# Reshaping a minibinder against YjaB

A tyrosine sits at the heart of this site on YjaB, a putative bacterial N-acetyltransferase, offering a binder both a ring to lean on and a hydroxyl for hydrogen bonding.

Target sequence: MKVDIRQYKVSDLEGVLGSWEVATRLAHPFMTDEFIAQERKNVAEIYMPNTDTWVAELKGEIKGFIALMGNEVGAIFLQPTCHGQGIGKALMDKAQAIHGNLEVEVFKVNNLGRNFYSKYGFEQLEEKLHEPTGQQVLRLKFTANKARL

Starting minibinder, 74 residues: SEEIERIRRDATRRFRNLIRAMREQGIDEEILEFFEREFREISRRFLETGDPRELEEYLTEVLKYFIREKSYWK

Predicted structure:
Amino acid sequence: MKVDIRQYKVSDLEGVLGSWEVATRLAHPFMTDEFIAQERKNVAEIYMPNTDTWVAELKGEIKGFIALMGNEVGAIFLQPTCHGQGIGKALMDKAQAIHGNLEVEVFKVNNLGRNFYSKYGFEQLEEKLHEPTGQQVLRLKFTANKARL
Amino acid sequence: SEEIERIRRDATRRFRNLIRAMREQGIDEEILEFFEREFREISRRFLETGDPRELEEYLTEVLKYFIREKSYWK
Repeated sequence: MKVDIRQYKVSDLEGVLGSWEVATRLAHPFMTDEFIAQERKNVAEIYMPNTDTWVAELKGEIKGFIALMGNEVGAIFLQPTCHGQGIGKALMDKAQAIHGNLEVEVFKVNNLGRNFYSKYGFEQLEEKLHEPTGQQVLRLKFTANKARL
Repeated sequence: SEEIERIRRDATRRFRNLIRAMREQGIDEEILEFFEREFREISRRFLETGDPRELEEYLTEVLKYFIREKSYWK
């Protein structure tokens, strides 16, 4: 695998938006076009300017990204065509190398995301209602140094 | 210094955009006023010390609050 994990730059914005939109439509079928449009605006105007984001680039194309808010993963998204190539793990490994312990939220119905986090070693902390969507959200934690108890 | 003023203006713009987004998505004015009071105090300390770490950490915490409460970005 020859994917390059590098820091986001503003010229990547359209690639990030494209990867996010395709992935989120598959992972979150409950999202309406209105939710997507609102969130697309927020990604461009709020999230990207205020996160430490790393992109996965392959052959000059953005295939996915991980956006960090300190040790919290704000988002990790991959284009569906990149599944099974270790790209998600490479992005999360970058986050783990920077911060050690990590936290993330995932919609309960997002089976792809939940499976990925479980395989990476995240454990559930809590479940709560996400009021804007009416969906349940799980808060998960990854603990570095898992050999220590 | 010129760099301190640049950092302060950038942080203020980012904070104002966060507040506007949170207000548009229905976060209570009492919560927004609390964030604004804290931001003013933290900005004052930054201008006195020149150390941006507390300021950047605060912006991150406000962003976390917004994403956890209202965002579909999960």

All structures and effects on binding here are computed from a prediction of the interface, not measured.

That tyrosine is the target's Tyr47. The binder's helix 3 lies against it and target Met69, while helix 1 runs past target Gln38, Asn42, Ile46 and Asn50. The binder's terminal loop, residues 71 to 74, also reaches Tyr47. Every swap is in the binder, and each variant is compared with the baseline, the best design so far. Only a variant that outperforms it is carried forward.

## Serine 71 to glycine

This loop swap leaves predicted affinity about the same. Ser71 hydrogen bonds to target Glu39 and Tyr47, whereas glycine keeps only the backbone bond to target His130. The serine hydroxyl therefore seems to add little net stability, and the baseline stands.

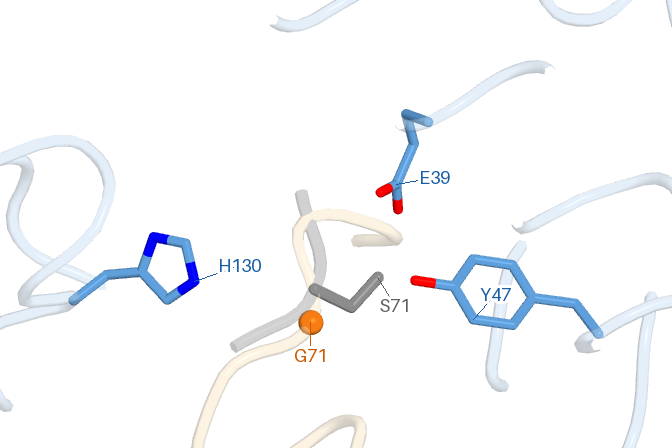
Serine 71 to glycine, with the old side chain in gray, the new residue in orange and target Glu39, Tyr47 and His130 in blue. Each close-up shows one of several predicted models, with close polar atoms joined by dashes; only those that persist from model to model count as bonds in the text.

## Isoleucine 67 to valine

With valine here in helix 3, the modelled interface improves. Both residues rest against target Tyr47 and Met69, so the contacts do not explain the gain. Valine is one carbon smaller and may simply fit more comfortably. Val67 joins the baseline.

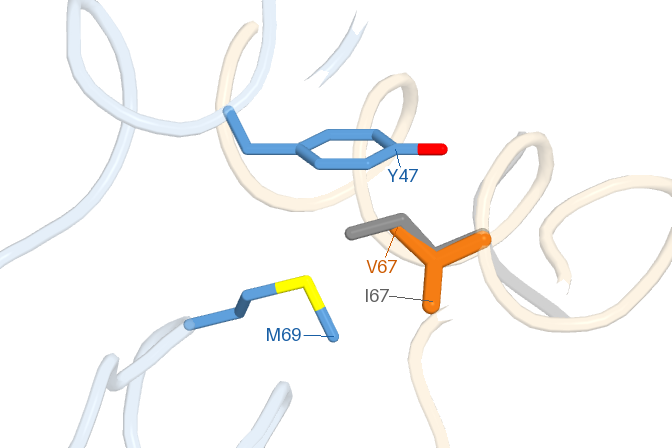
Isoleucine 67 to valine, beside target Tyr47 and Met69.

## Arginine 14 to glutamine

The glutamine variant underperforms in silico. From helix 1, Arg14 hydrogen bonds to target Asn50; glutamine still touches that residue but loses the bond. Arginine's longer reach probably places a donor where the target can use it.

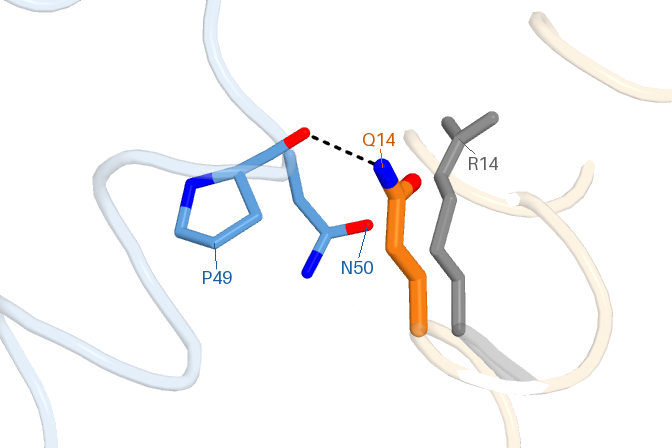
Arginine 14 to glutamine, near target Pro49 and Asn50.

## Lysine 64 to threonine

Predicted affinity holds steady with threonine. Lys64, in helix 3, lies against target Met69, while the shorter threonine only grazes target Met69 and Glu72. Neither the lysine's packing nor its charge appears essential, though it stays in the baseline.

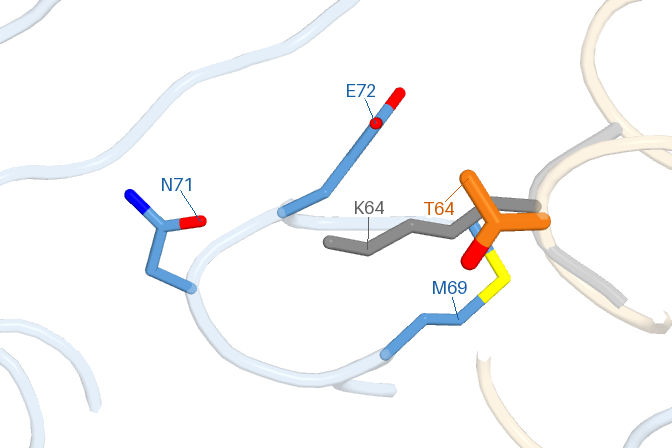
Lysine 64 to threonine, with target Met69, Asn71 and Glu72.

## Glutamine 25 to glutamate

This helix 1 variant matches the baseline in silico. Gln25 touches target Gln38 and hydrogen bonds to target Asn42. Glutamate, similar in shape but lacking the amide donor, merely brushes Gln38, which suggests that the glutamine's contacts are worth little.

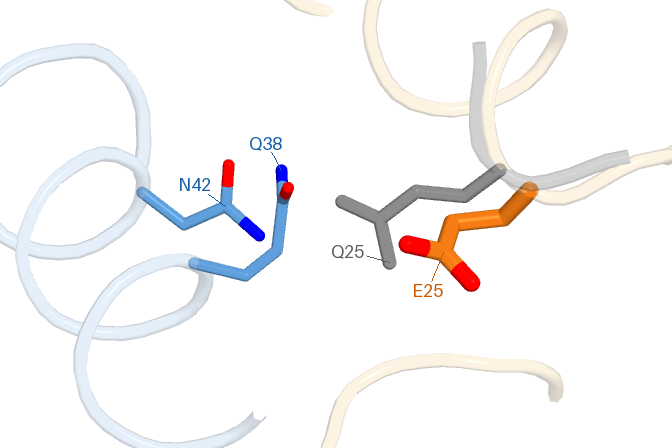
Glutamine 25 to glutamate, facing target Gln38 and Asn42.

## Leucine 18 to methionine and glutamine 25 to tyrosine

Together, these helix 1 swaps are predicted to stabilize the complex. Met18 keeps leucine's contact with target Ile46 and extends to Asn50. Tyr25 preserves glutamine's contacts with target Gln38 and Asn42 and adds a hydrogen bond to Glu39, which loses its bond to binder Ser71. Longer reach may help at either position, but their contributions cannot be separated. Both are carried forward.

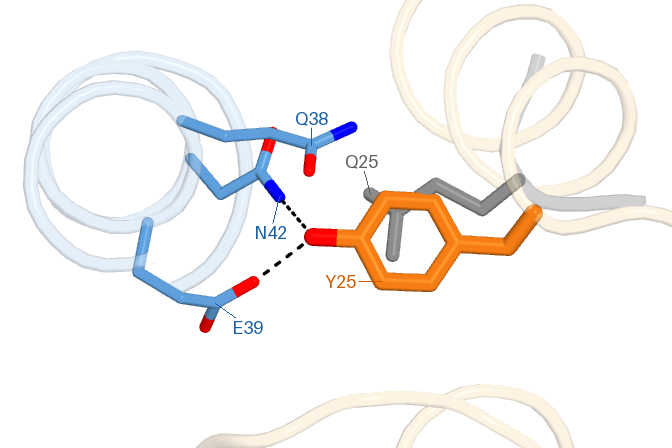
Glutamine 25 to tyrosine, with target Gln38, Glu39 and Asn42.

## Lysine 70 to alanine

Alanine leaves the modelled interface about as good as before. At the end of helix 3, Lys70 makes a backbone hydrogen bond to target His130 and leans on Pro132; alanine scarcely meets either. Meanwhile binder Trp73 picks up target Met48 and Phe77, possibly offsetting the loss.

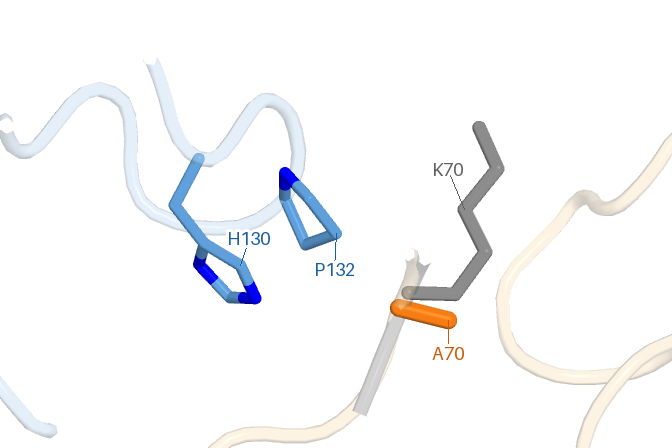
Lysine 70 to alanine, next to target His130 and Pro132.

## Tyrosine 72 to phenylalanine

Removing this hydroxyl has little effect on predicted affinity. From the terminal loop, either ring sits among target Met31, Phe35, Glu39, His130, Pro132 and Thr133. The hydroxyl makes no hydrogen bond to the target and appears dispensable.

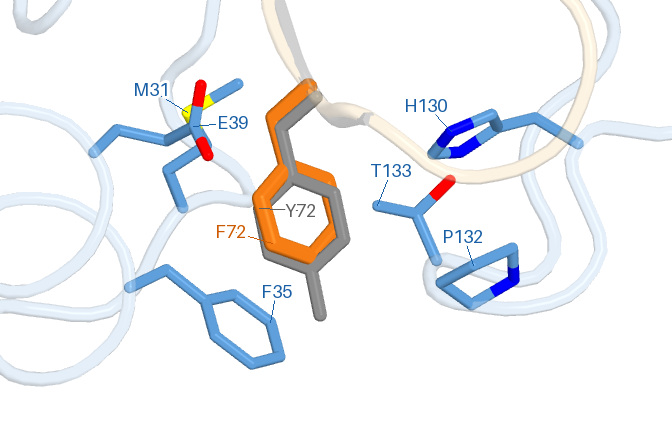
Tyrosine 72 to phenylalanine, among target Met31, Phe35, Glu39, His130, Pro132 and Thr133.

## Asparagine 17 to phenylalanine and lysine 74 to aspartate

Predicted affinity falls sharply with this pair. Position 17, in helix 1, hardly reaches target Glu45 and Ile46 before or after. The binder's terminal Lys74, however, forms a salt bridge with target Glu105 and lies against Phe107, His130 and Val137. Aspartate trades all this for a backbone hydrogen bond to target His28. Reversing the charge near a glutamate is the likelier cause, although neither swap is tested alone.

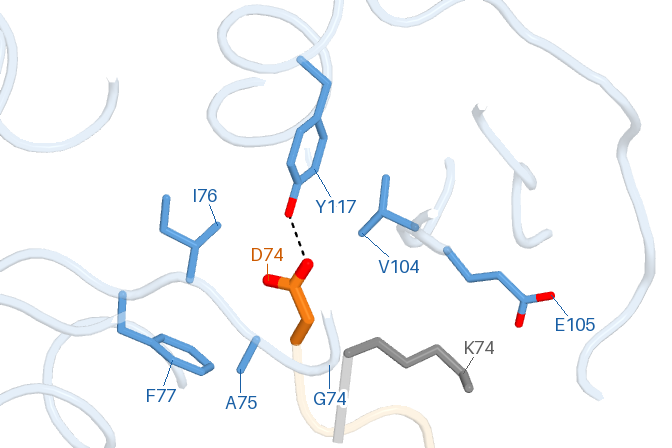
Lysine 74 to aspartate, with target residues including Ala75, Phe77, Glu105 and Tyr117.

## Arginine 14 to asparagine and tryptophan 73 to valine

This combination is expected to reduce affinity. Asn14 retains a hydrogen bond to target Asn50 but loses arginine's bond to the backbone of Pro49. In the loop, Trp73 touches target Tyr47, Thr51, Ala67 and Ala75, while valine reaches only Ala75. Binder Tyr25 also loses its contacts. Both new side chains may be too short for their surroundings.

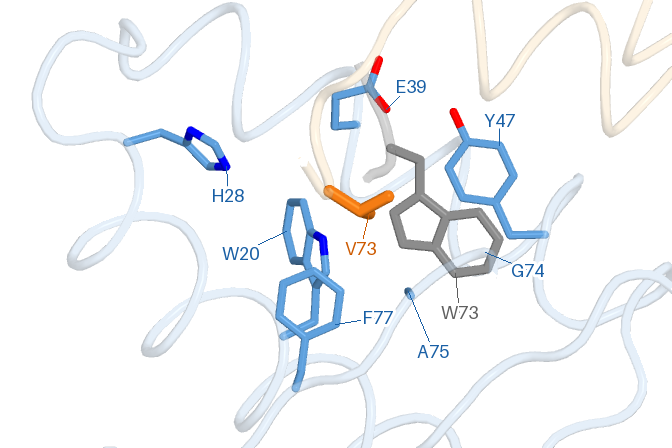
Tryptophan 73 to valine, with target residues including Trp20, Tyr47, Ala75 and Phe77.

## Asparagine 17 to serine and tyrosine 25 to arginine

The modelled interface deteriorates with these helix 1 swaps. Position 17 remains at the fringe. Arg25 forms a salt bridge with target Glu39 and a hydrogen bond to Gln38, but gives up tyrosine's packing against Gln38 and its bond to Asn42. The ring may suit this surface better than a flexible charged chain, though serine, which is less at home in helices than many residues, could share the blame.

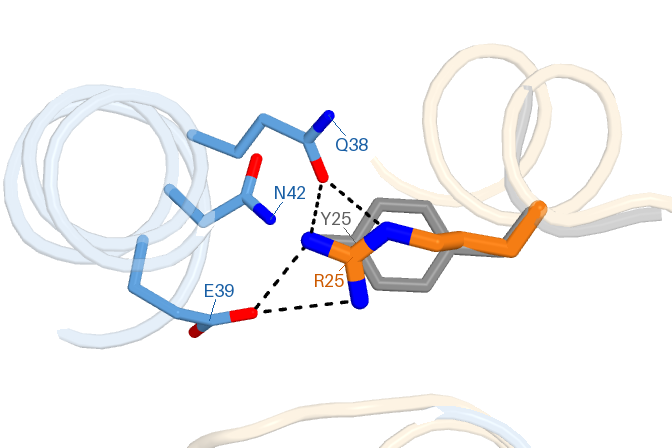
Tyrosine 25 to arginine, beside target Gln38, Glu39 and Asn42.

## Tyrosine 72 to glycine

The glycine variant outperforms the baseline in silico. It sheds the ring's packing against target Met31, Phe35, Glu39, His130, Pro132 and Thr133, and makes a backbone hydrogen bond to Glu39. Binder Ser71 regains its own bond to Glu39, and binder Tyr25 now reaches Phe35. A plausible reading is that a small, flexible residue lets the loop and helix 1 settle better: a side chain can touch a great deal without helping. Gly72 enters the baseline.

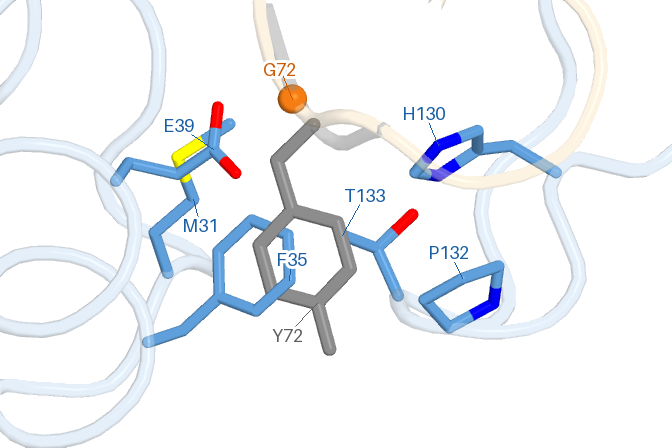
Tyrosine 72 to glycine, among target Met31, Phe35, Glu39, His130, Pro132 and Thr133.

## Leucine 63 to phenylalanine

Phenylalanine here is predicted to destabilize the complex severely. Leu63, in helix 3, nestles against target Tyr47, Asn50 and Met69. The ring adds target Ile46 and Thr51, but binder Met18 and Ala21 lose Ile46, and binder Thr60 loses Met69. The extra bulk probably wedges its neighbours away from the target.

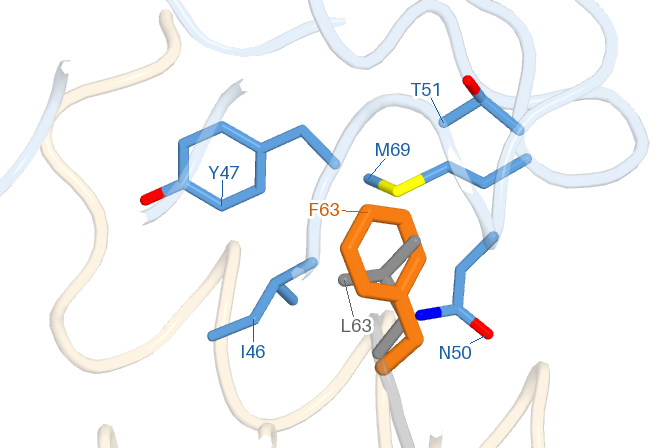
Leucine 63 to phenylalanine, with target Ile46, Tyr47, Asn50, Thr51 and Met69.

## Arginine 14 to isoleucine and lysine 70 to isoleucine

With both isoleucines, predicted affinity drops steeply. Ile14 touches target Pro49 and Asn50 but cannot reproduce arginine's hydrogen bonds to them. Ile70 keeps the backbone bond to target His130 while losing lysine's contact with Pro132 and the salt bridge it makes to Glu131 in this baseline. The earlier single swaps point more toward position 14, without settling the matter.

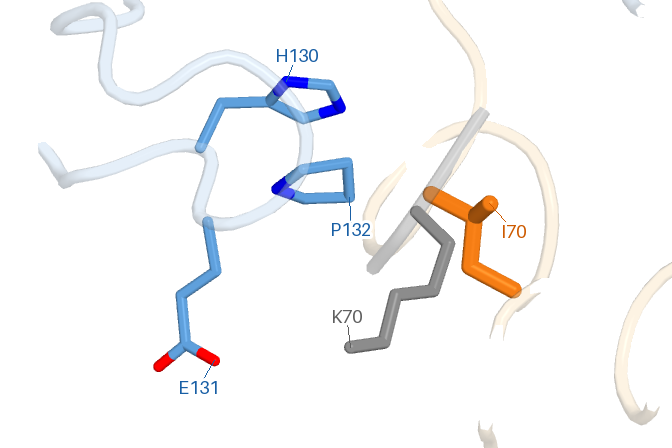
Lysine 70 to isoleucine, near target His130, Glu131 and Pro132.

## Lysine 64 to glutamate

This charge reversal is expected to reduce affinity. Glutamate keeps lysine's contact with target Met69 but brings a negative charge close to target Glu72. Since neutral threonine is tolerated here, repulsion is a better explanation than the missing positive charge.

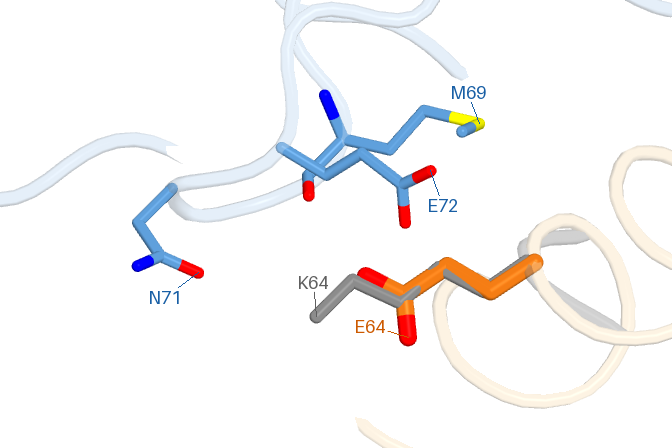
Lysine 64 to glutamate, facing target Met69, Asn71 and Glu72.

## Tryptophan 73 to methionine

The modelled interface deteriorates markedly with methionine. Trp73 fills a pocket lined by target Trp20, Val43, Tyr47, Met48, Phe65, Ala67, Gly74 and Ala75, and its backbone bonds to Glu39. Methionine touches only target Tyr47, Ala75 and Phe77, and binder Tyr25 loses contacts too. As the valine variant also hints, the pocket seems to need a broad, rigid ring as well as hydrophobic character.

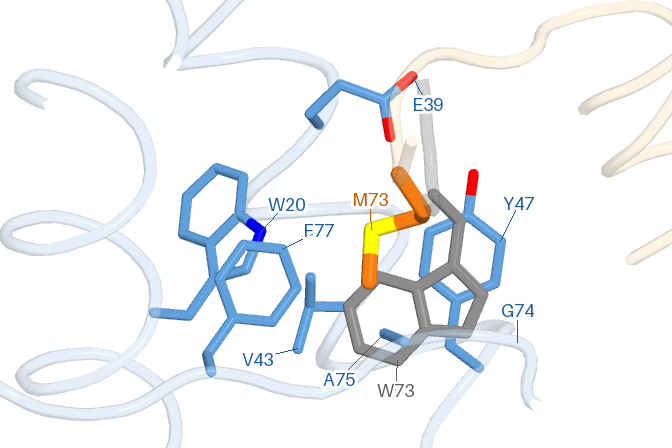
Tryptophan 73 to methionine, with target residues including Trp20, Val43, Tyr47, Ala75 and Phe77.

## Leucine 59 to tyrosine and arginine 68 to tyrosine

This helix 3 variant underperforms by a wide margin in silico. Leu59 has no lasting target contact, and Tyr59 only skims target Asn50. Tyr68 hydrogen bonds to and rests against target Glu72 and Arg139, ending arginine's like-charge encounter with Arg139 but sacrificing its salt bridge to Glu72. That loss may be costly, or Tyr59 may disturb the binder's own packing, since several helix 1 contacts also shift.

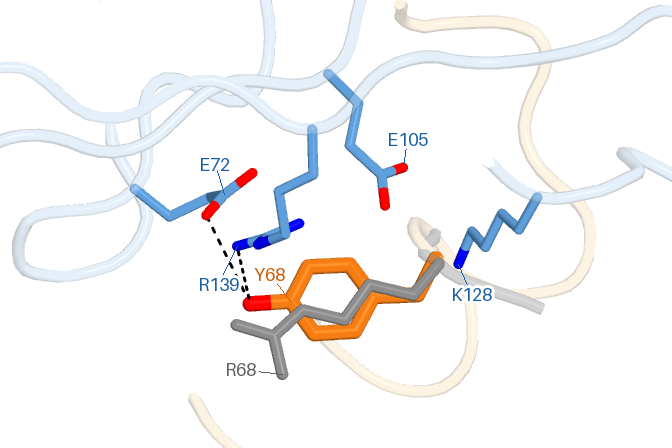
Arginine 68 to tyrosine, with target Glu72, Glu105, Lys128 and Arg139.

## Methionine 18 to tyrosine and phenylalanine 66 to valine

A large fall in predicted affinity follows these swaps. Tyr18 keeps methionine's contacts with target Ile46 and Asn50 and adds a hydrogen bond to the latter. In helix 3, Phe66 leans on target Tyr47, which valine can hardly reach. Binder Arg14, Ala21 and Tyr25 each lose a packing contact. Added bulk on one helix and a hollow on the other may both spoil the fit.

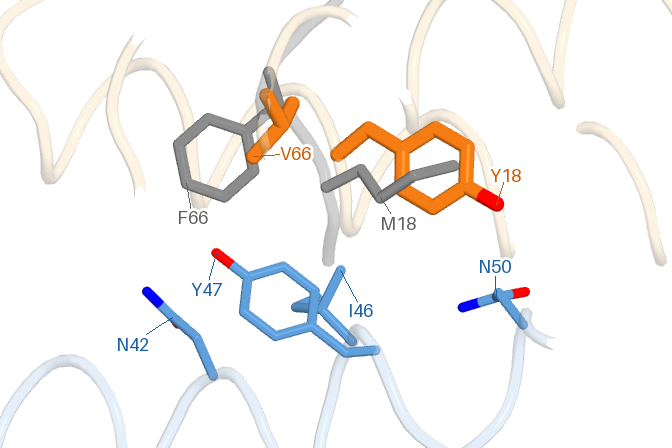
Methionine 18 to tyrosine and phenylalanine 66 to valine, beside target Asn42, Ile46, Tyr47 and Asn50.

## Threonine 60 to tryptophan and glycine 72 to phenylalanine

These larger residues are predicted to destabilize the complex greatly. In helix 3, Trp60 keeps threonine's contact with target Met69, adds Gly70 and bonds to the backbone of Asn50. Phe72 touches target Phe35 and Thr133 but loses glycine's backbone bond to Glu39, and binder Ser71 lets go of Glu39 as well. This fits a preference for glycine in the loop, although Trp60 may also contribute.

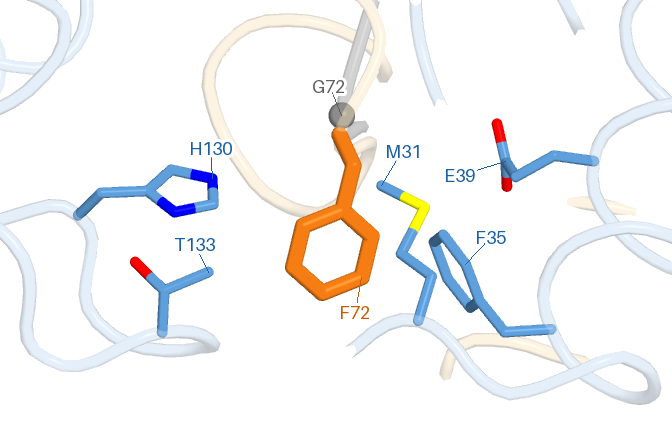
Glycine 72 to phenylalanine, among target Met31, Phe35, Glu39, His130 and Thr133.

## The final design and what YjaB asks of a binder

The best design is the baseline established by tyrosine 72 to glycine. It carries Met18, Tyr25, Val67 and Gly72, and far outperforms the starting design in silico, with a confidently predicted interface.

Final sequence: SEEIERIRRDATRRFRNMIRAMREYGIDEEILEFFEREFREISRRFLETGDPRELEEYLTEVLKYFVREKSGWK

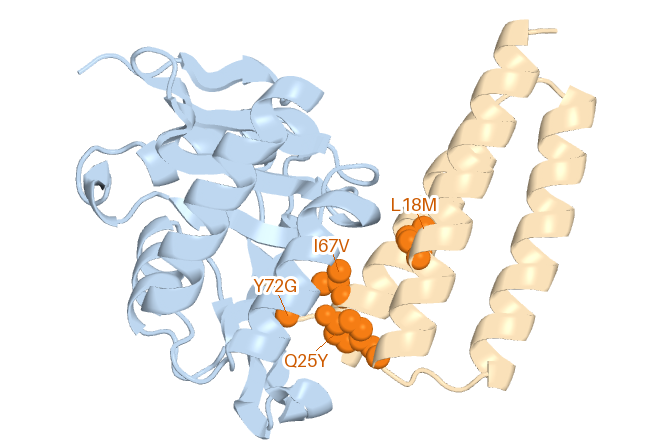
The whole final complex, with the target in pale blue, the binder in pale orange and the side chains that differ from the start as orange spheres.

In the binder's terminal loop, the predictions favor tryptophan at 73 to fill the pocket beside target Tyr47, preceded by glycine at 72, whose backbone bonds to target Glu39. Lysine at 74, paired with target Glu105, also looks valuable, though that evidence comes from a double swap.

Along helix 1, they favor arginine at 14 as a long hydrogen bond donor to target Pro49 and Asn50, plus the combination of Met18 against target Ile46 and Tyr25 bonded to target Glu39 and Asn42. Along helix 3, modest aliphatic side chains, Leu63 and Val67, suit the surface around target Met69. Paired swaps tentatively support keeping binder Phe66 against target Tyr47 and binder Arg68 bridged to target Glu72. Binder positions 64, 70 and 71 each tolerate a smaller, neutral residue.

The predictions argue against a bulky ring at 63, a smaller side chain at 73, and negative charge at 64 or, probably, 74. They favor a swap that lets its neighbours sit well over one that merely gains contacts of its own.